The target was small ribosomal subunit protein bS20 from a SAR202 cluster bacterium.

Target sequence: MPSAKSTRVSENRRKRKAPILTQTRNYVKKARILIKDGNFDDAKKAVMAAEKSLDKAAQKGVVHKGNAARRKSRLAKQLNDLVKAG

Starting nanobody, numbered sequentially along the chain: QVQLQESGGGLVQAGGSLRLSCAASGNTSLIIIMGWYRQAPGKEREFVASIFRSGSAFYADSVKGRFTISRDNAKNTVYLQMNSLKPEDTAVYYCAVRARVRPGSSERTPYWGQGTQVTVSS

In silico complex, binder last:
């Protein structure tokens, strides 16, 4: 178990970052829903918003830069696959 | 099930034009996107163009500015207007659609037409 001081600092950091993490998760979720529905124009806008939110979250240390890059790459691939008919 | 029927292929001289058509039948409400691929002898099948029901269209770099994809939603038909044709456009052109496996499903499956030959002579 971390010390009481270490636990309190970790909890305060988590509380300051929780809205950013929640917002990012919501943007990613919205992008995935729109991709699933096949609405390309709305899905593209949602993916761009999710990418911006992931970048901001990584810049602020809320998510690891590697994790943000993987999620952006996955969303971009899903969006690109949406335009393939075959 | 979705069935596709292409038409409009043929022989044309370089610089000429052709218009391909592909009519979809069956469970057409499940179709998400329609498009065209082509395969020349000895080469891999390659993407040419695709179009959503909304009219949003996408093209391979090799055909941008020369080919135009369009659709008639009432007829469930997709068209490829091919202008300024070159010998390297010679290929079998396949209509393709991607459709939901069933209503409400996120799972998608491709359906292919039989292909129509386009030959561009020098």
């Amino acid at each position: 178990m971390p010390s009481a001081k270490s636990t309190r600092v970790s909890e305060n950091r988590r509380k300051r970052k929780a809205p950013i993490l929640t917002q990012t998760r919501n943007y990613v979720k919205k992008a995935r829903i729109l991709i699933k529905d096949g609405n390309f124009d709305d899905a593209k806008k949602a993916v761009m918003a999710a990418e911006k939110s992931l970048d901001k979250a990584a810049q602020k240390g809320v998510v690891h830069k590697g994790n943000a890059a993987r999620r952006k790459s996955r969303l971009a691939k899903q969006l690109n696959d949406l335009v393939k008919a075959g | 099930q979705v069935q596709l029927q292409e038409s409009g292929g043929g022989l044309v001289q370089a610089g000429g034009s052709l218009r391909l058509s592909c009519a979809a039948s069956g469970n057409t409400s499940l179709i998400i996107i329609m498009g065209w691929y082509r395969q020349a002898p000895g080469k891999e099948r390659e993407f040419v163009a695709s179009i959503f029901r909304s009219g949003s269209a996408f093209y391979a770099d090799s055909v941008k500015g020369r080919f135009t994809i369009s659709r008639d939603n009432a007829k469930n038909t997709v068209y490829l207007q091919m202008n300024s044709l070159k010998p390297e456009d010679t290929a079998v052109y396949y209509c393709a659609v991607r459709a939901r496996v069933r209503p409400g499903s996120s799972e998608r499956t491709p359906y292919w037409g039989q292909g129509t030959q386009v030959t561009v002579s020098s």

All structures and outcomes below were computed, and none was measured.

## Positions 98 and 108

With Arg98→Lys and Arg108→Tyr in the binder's CDR3, the predicted complex seemed about as tightly bound, and the parent sequence stayed. Arg98 had hydrogen-bonded to the backbone of target Ala85 and Gly86, whereas lysine bonded to that of Lys84. Tyr108 reached the target backbone at Lys36, Asp37 and Gly38, where arginine had reached Ile35 and Lys36. Gains and losses may have cancelled.

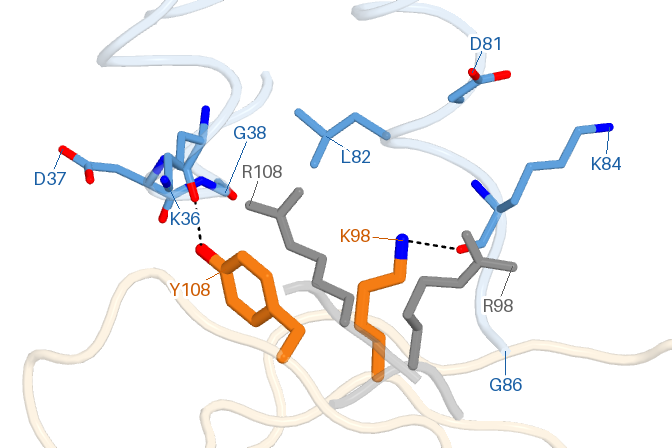
Arg98→Lys and Arg108→Tyr near target Lys36–Gly38, Lys84 and Gly86, with old side chains gray, new ones orange and target residues blue. In every panel, a dashed line is a polar contact in that particular model; the text goes by what most predictions agree on, which may be fewer bonds.

## Positions 33 and 54

Relative to the parent sequence, Ile33→His in CDR1 and Ser54→Asn in CDR2 were predicted to disfavor complex formation. Ile33 had rested against target Val83 and Ala85, while Ser54 only grazed Asp41. The variant could not be placed reliably, but polar histidine may have suited that nonpolar patch poorly.

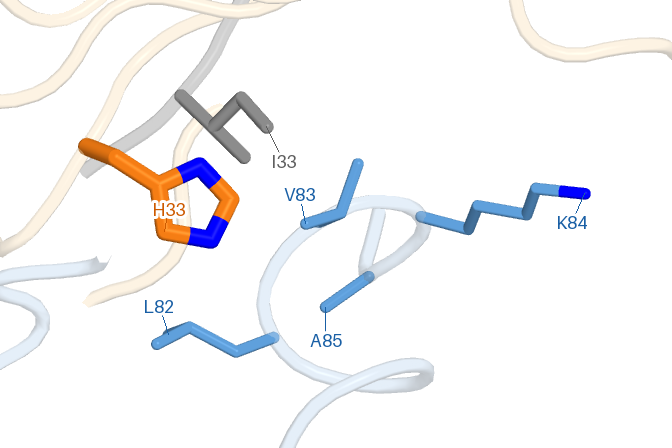
Ile33→His beside target Leu82–Ala85.

## Positions 56 and 58

The variant with Ser56→Asp and Phe58→Lys in CDR2 had much lower predicted affinity. Ser56 had hydrogen-bonded to target Asp41, and Phe58 had covered Phe40 and Val83. No dependable binding geometry emerged. Either substitution could have hurt, one by setting like charges together and the other by bringing a charge to a hydrophobic surface.

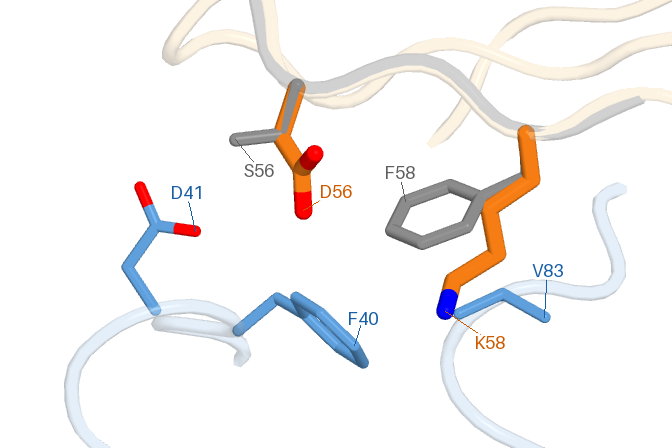
Ser56→Asp and Phe58→Lys, overlaid on the parent's pose, near target Phe40, Asp41 and Val83.

## Positions 35 and 108

Gly35→Tyr in CDR1 and Arg108→Pro were predicted to reduce binding sharply, and left the pose uncertain. Gly35 had lain just within reach of target Ala85, perhaps with no room for a ring. Proline could not have replaced arginine's hydrogen bonds to the backbone of target Ile35 and Lys36.

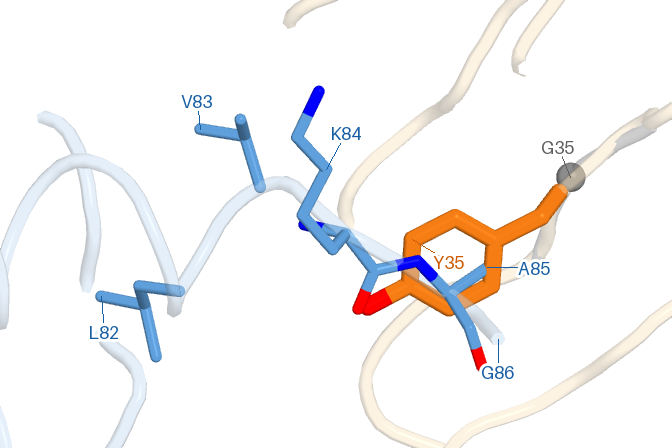
Gly35→Tyr, overlaid on the parent's pose, beside target Leu82–Gly86.

## Positions 58, 98 and 106

With Phe58→Val, Arg98→Lys and, in CDR3, Ser106→Thr, the modelled complex seemed more loosely bound. The original residues had met the target at Phe40 and Val83, at Ala85 and Gly86, and at Lys36, respectively. Without a trustworthy structure for the variant, the loss could not be traced to any one of them.

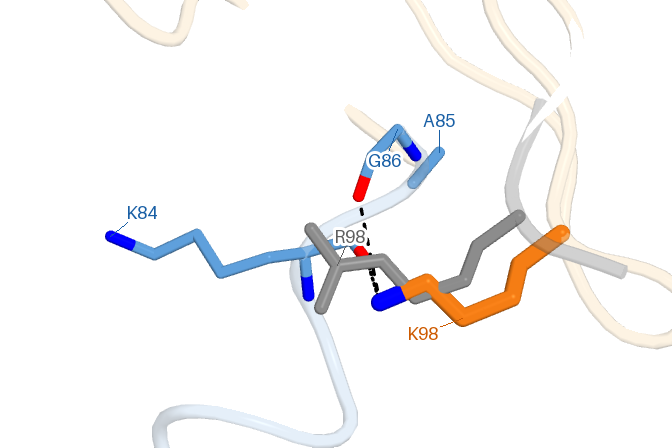
Arg98→Lys beside target Lys84, Ala85 and Gly86.

## Positions 33 and 98

Ile33→Val with Arg98→Lys was predicted to favor complex formation, and this variant became the parent sequence. The shorter Val33 kept target Ala85 but let go of Val83. Lys98 preserved arginine's contacts with target Ala85 and Gly86 and added a hydrogen bond to the Lys84 backbone, while binder Ile32 settled against target Gly38.

Lysine's amino group plausibly suited the carbonyls exposed where the target's last helix ends. Earlier variants carrying it had not improved, however, so the gain belonged to the pair.

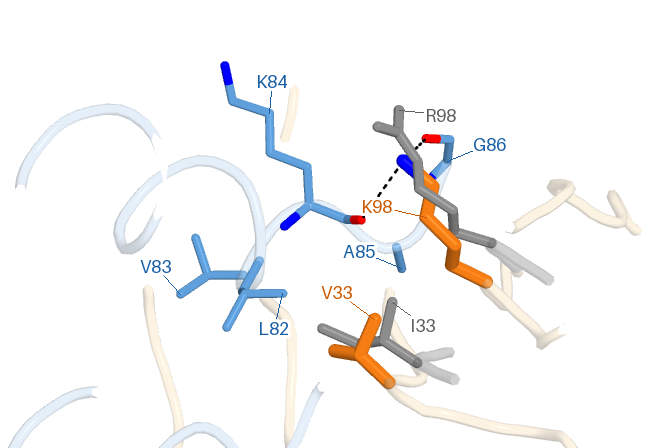
Ile33→Val and Arg98→Lys beside target Leu82–Gly86.

## Positions 58, 106 and 108

Predicted affinity was higher for the variant with Phe58→Val, Ser106→Thr and Arg108→Tyr, and all were carried forward. Val58 kept target Val83 but gave up Phe40, which binder Ser56 now touched. Framework Phe47 also met target Val83, though binder Ile32 drew away from Gly38. Thr106 stayed against target Lys36, and Tyr108 traded arginine's bond to the Ile35 backbone for bonds at Asp37 and Gly38, keeping Lys36.

Each substitution had already appeared in a variant that brought no gain, so the surrounding sequence seemed to matter.

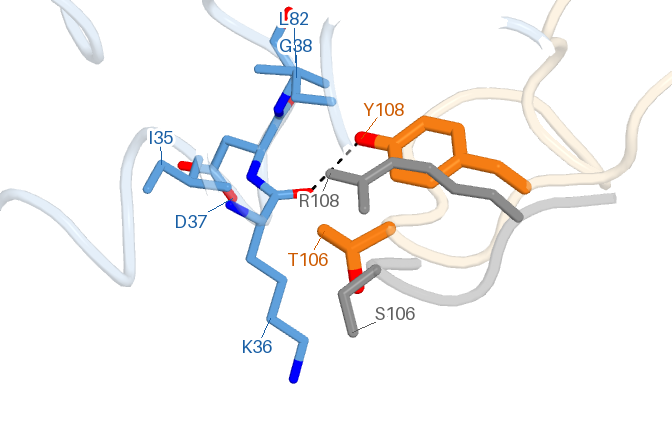
Ser106→Thr and Arg108→Tyr near target Ile35–Gly38 and Leu82.

## Positions 32 and 106

The prediction for Ile32→Thr in CDR1 and Thr106→Tyr was greatly reduced binding. Thr32 lost isoleucine's faint contact with target Gly38 and Leu82. Tyr106 spread across target Lys36 and Asp37, but binder Tyr108 lost its bonds to the Asp37 and Gly38 backbone. The new ring may have displaced a more useful neighbor.

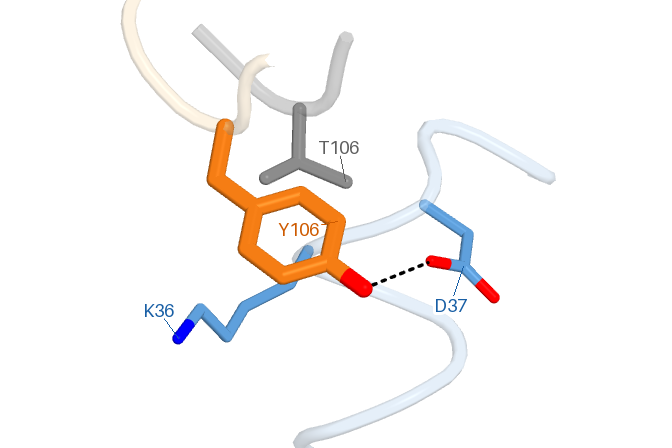
Thr106→Tyr beside target Lys36 and Asp37.

## Positions 96 and 108

With Ala96→Ser in CDR3 and Tyr108→Lys, the computed complex seemed less tightly bound. Ser96 sat closer to target Ala85 than alanine had, but framework Tyr37 lost its hydrogen bond to that residue's backbone. Lys108 bonded only to the backbone of target Lys36, dropping Asp37 and Gly38. The extra packing apparently did not repay the lost bonds.

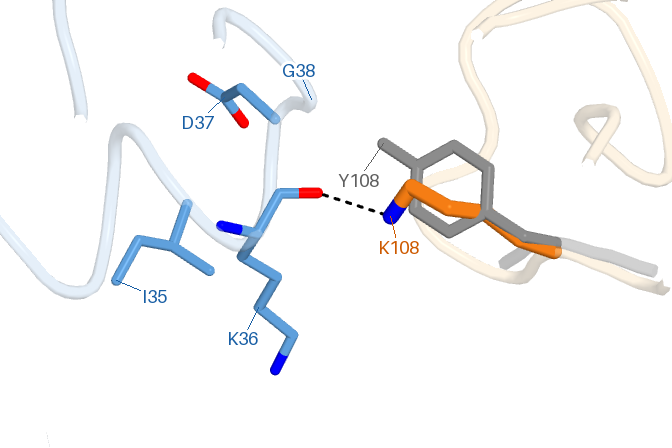
Tyr108→Lys beside target Ile35–Gly38.

## Positions 56, 106 and 108

Ser56→Thr, Thr106→Ile and Tyr108→Phe were predicted to make complex formation less favorable. Thr56 retained serine's contacts with target Phe40 and Asp41, and Ile106 still lay against Lys36. Phe108 lost tyrosine's backbone hydrogen bonds and merely brushed target Lys36, Gly38 and Leu82. The missing hydroxyl was the likeliest cause, although it was not tested alone.

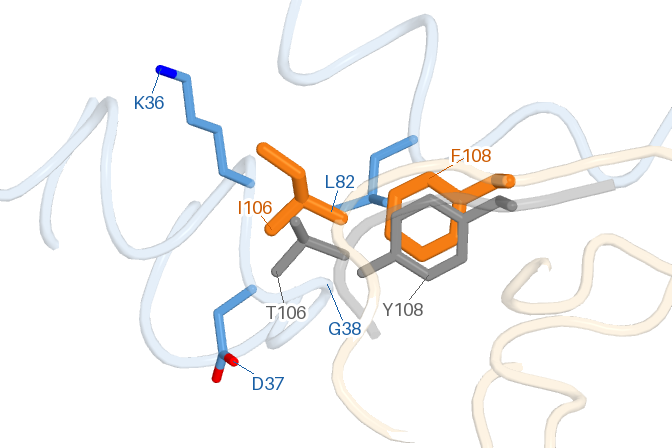
Thr106→Ile and Tyr108→Phe near target Lys36–Gly38 and Leu82.

## Positions 52 and 54

The variant with Phe52→Leu and Ser54→Leu in CDR2 had far lower predicted affinity and no well-defined pose. Phe52 had bridged target Phe40, Leu82 and Val83, and Ser54 by now hydrogen-bonded to Asp41. Leucine offered neither a flat ring for the hydrophobic patch nor a donor for the carboxylate, which may explain the drop.

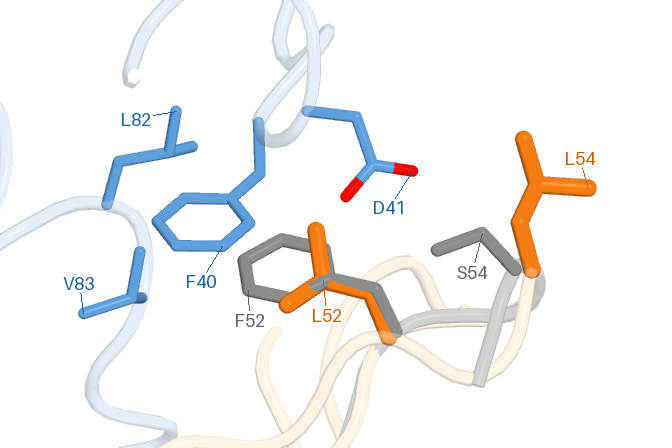
Phe52→Leu and Ser54→Leu near target Phe40, Asp41, Leu82 and Val83.

## Positions 52 and 98

Phe52→Trp and Lys98→Trp were predicted to weaken binding severely, and the variant could not be positioned with confidence. Tryptophan may have been too large for the space Phe52 filled among target Phe40, Leu82 and Val83. It was also an unlikely stand-in for Lys98, which in the parent sequence bonded to the backbone of target Asp81 and Lys84.

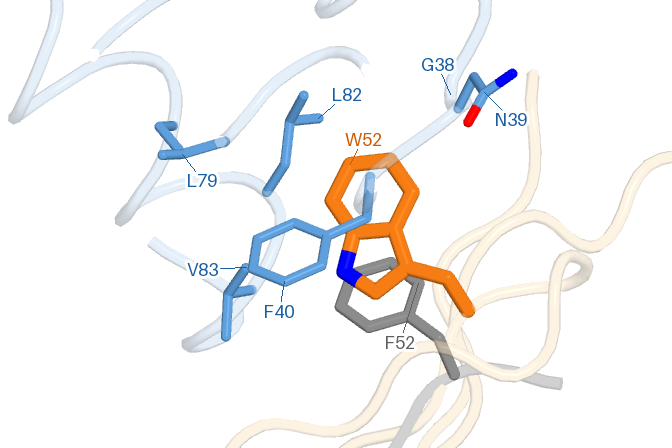
Phe52→Trp near target Gly38–Phe40, Leu79, Leu82 and Val83.

## Positions 50 and 110

With Ser50→Ala in CDR2 and Pro110→Ala in CDR3, the predicted complex seemed more tightly bound, giving a new parent sequence. Ala50 surrendered serine's hydrogen bond to the backbone of target Val83. Ala110 nestled against target Ala85, which proline had only skimmed, and binder Lys98 gained a bond to the Leu82 backbone. Smaller residues may have let the target's tail seat better, outweighing the lost bond.

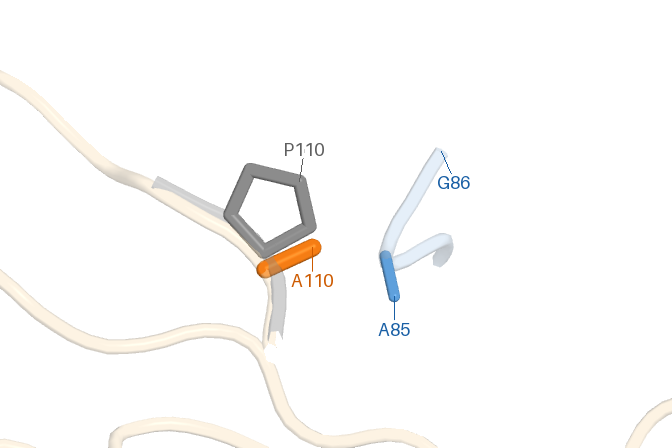
Pro110→Ala beside target Ala85 and Gly86.

## Positions 57 and 98

Ala57→Ser in CDR2 and the reversion Lys98→Arg were predicted to disfavor complex formation strongly. Position 57 made no lasting target contact with either residue. Arg98 touched target Leu82 and kept the Lys84 backbone bond, but lost lysine's bonds to Asp81 and Leu82 and its contact with Ala85. The broad guanidinium group probably fitted this helix end less well, though an indirect effect of Ser57 remained possible.

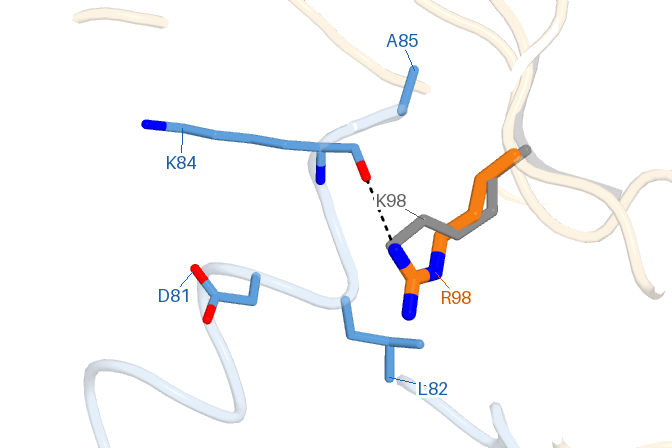
Lys98→Arg beside target Asp81, Leu82, Lys84 and Ala85.

## Positions 54 and 108

Modelled affinity was much lower for the variant with Ser54→Pro and Tyr108→Leu, whose placement was unreliable. Both substitutions removed a hydrogen-bonding hydroxyl: Ser54 had engaged target Asp41, and Tyr108 the backbone of Lys36 and Gly38. Proline may also have strained CDR2.

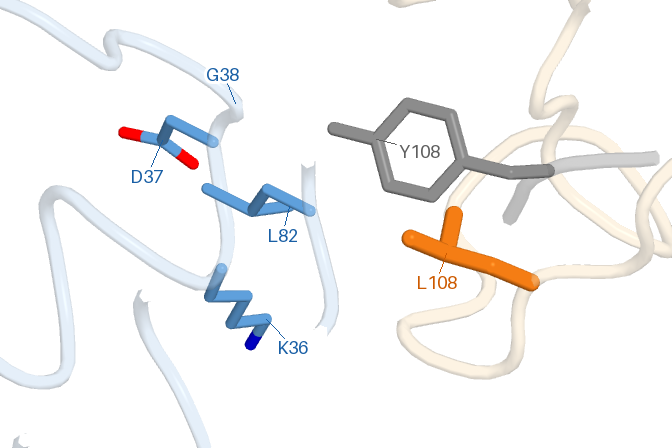
Tyr108→Leu near target Lys36–Gly38 and Leu82.

## Positions 52 and 106

For Phe52→Tyr and Thr106→Asp, the prediction was a large loss of binding, with no credible pose. Tyrosine added a hydroxyl to the ring that had lain among target Phe40, Leu82 and Val83. Aspartate replaced threonine's contact with target Lys36 and might have paired with its charge, but target Asp37 was next door. Either polar addition could have been costly.

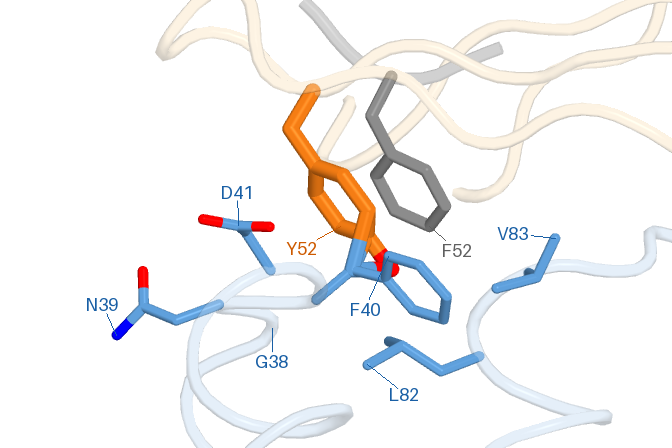
Phe52→Tyr near target Gly38–Asp41, Leu82 and Val83.

## Positions 32 and 52

With Ile32→Val and Phe52→Leu, the modelled complex seemed far more loosely bound. Val32 met target Phe40 instead of grazing Gly38 and Leu82. Leu52 kept Phe40 but exchanged Leu82 and Val83 for Asp41.

Binder Val33 and Ala50 closed in on target Val83, yet Lys98 lost its bond to Asp81, Arg100 lost its bond to Asp37, and Thr106 left Lys36. The whole binder appeared to have shifted, perhaps for want of the Phe52 ring.

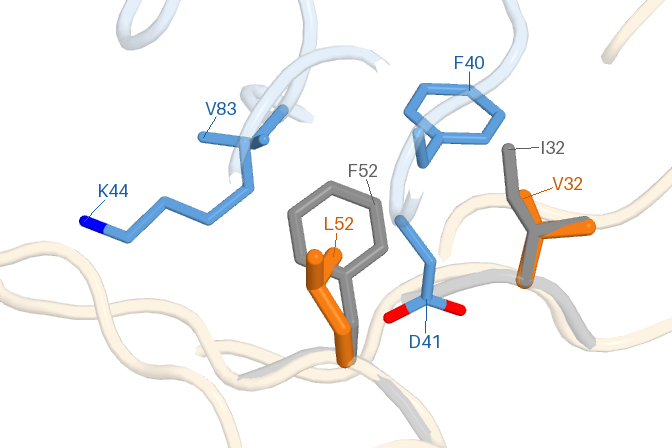
Ile32→Val and Phe52→Leu, with the parent overlaid on the new pose, near target Phe40, Asp41, Lys44 and Val83.

## Positions 54 and 98

Ser54→Arg and Lys98→Tyr were predicted to disfavor complex formation heavily, and the geometry remained unresolved. Arginine could in principle have paired with target Asp41, but may have been too long for serine's place. Tyrosine lacked the amino group with which Lys98 had bonded to the backbone of target Asp81, Leu82 and Lys84.

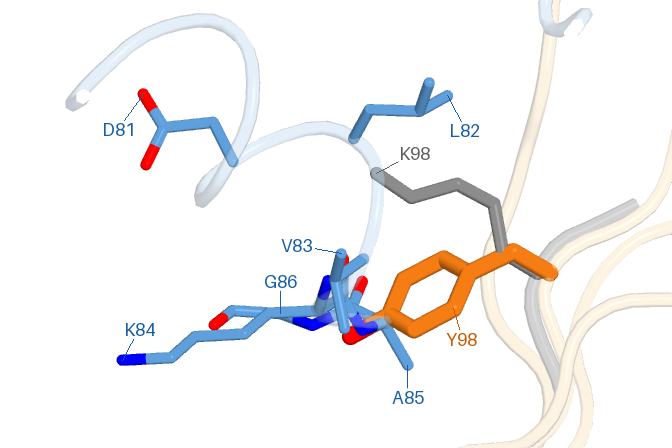
Lys98→Tyr, overlaid on the parent's pose, beside target Asp81–Gly86.

## The resulting design

The best design carried Ile33→Val, Ser50→Ala, Phe58→Val, Arg98→Lys, Ser106→Thr, Arg108→Tyr and Pro110→Ala. It was predicted to bind far better than the starting nanobody, with a confidently modelled interface.

Final sequence: QVQLQESGGGLVQAGGSLRLSCAASGNTSLIIVMGWYRQAPGKEREFVAAIFRSGSAVYADSVKGRFTISRDNAKNTVYLQMNSLKPEDTAVYYCAVKARVRPGSTEYTAYWGQGTQVTVSS

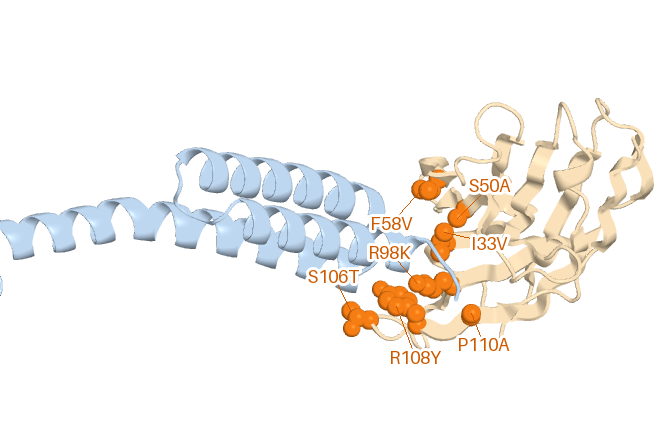
The final complex, with the target pale blue, the binder pale orange and side chains that differ from the start as orange spheres.

The predictions favored a binder that covered the target's hydrophobic patch at Phe40, Leu82 and Val83 and donated hydrogen bonds to the exposed backbone nearby. Binder Phe52 was central to the patch, supported by Phe47 and Val58. Lys98 capped the helix end at target Asp81, Leu82 and Lys84, while Tyr108 and Arg100 bonded to the Lys36–Gly38 backbone. The small hydroxyl side chains of binder Ser54 and Ser56 suited target Asp41, and compact Thr106 suited Lys36. Binder Tyr37 and Ala110 held target Ala85, with small nonpolar residues favored at 33 and 50.

The predictions disfavored variants that replaced Phe52 or Ser54, moved away from Lys98, or stripped the hydroxyl from Tyr108. They also disfavored variants with bulky rings at binder positions 35 or 106, acids at 56 or 106, or lysine at 58. Because substitutions were always made together, these preferences were inferences, and a substitution that failed in one background sometimes formed part of a gain in another.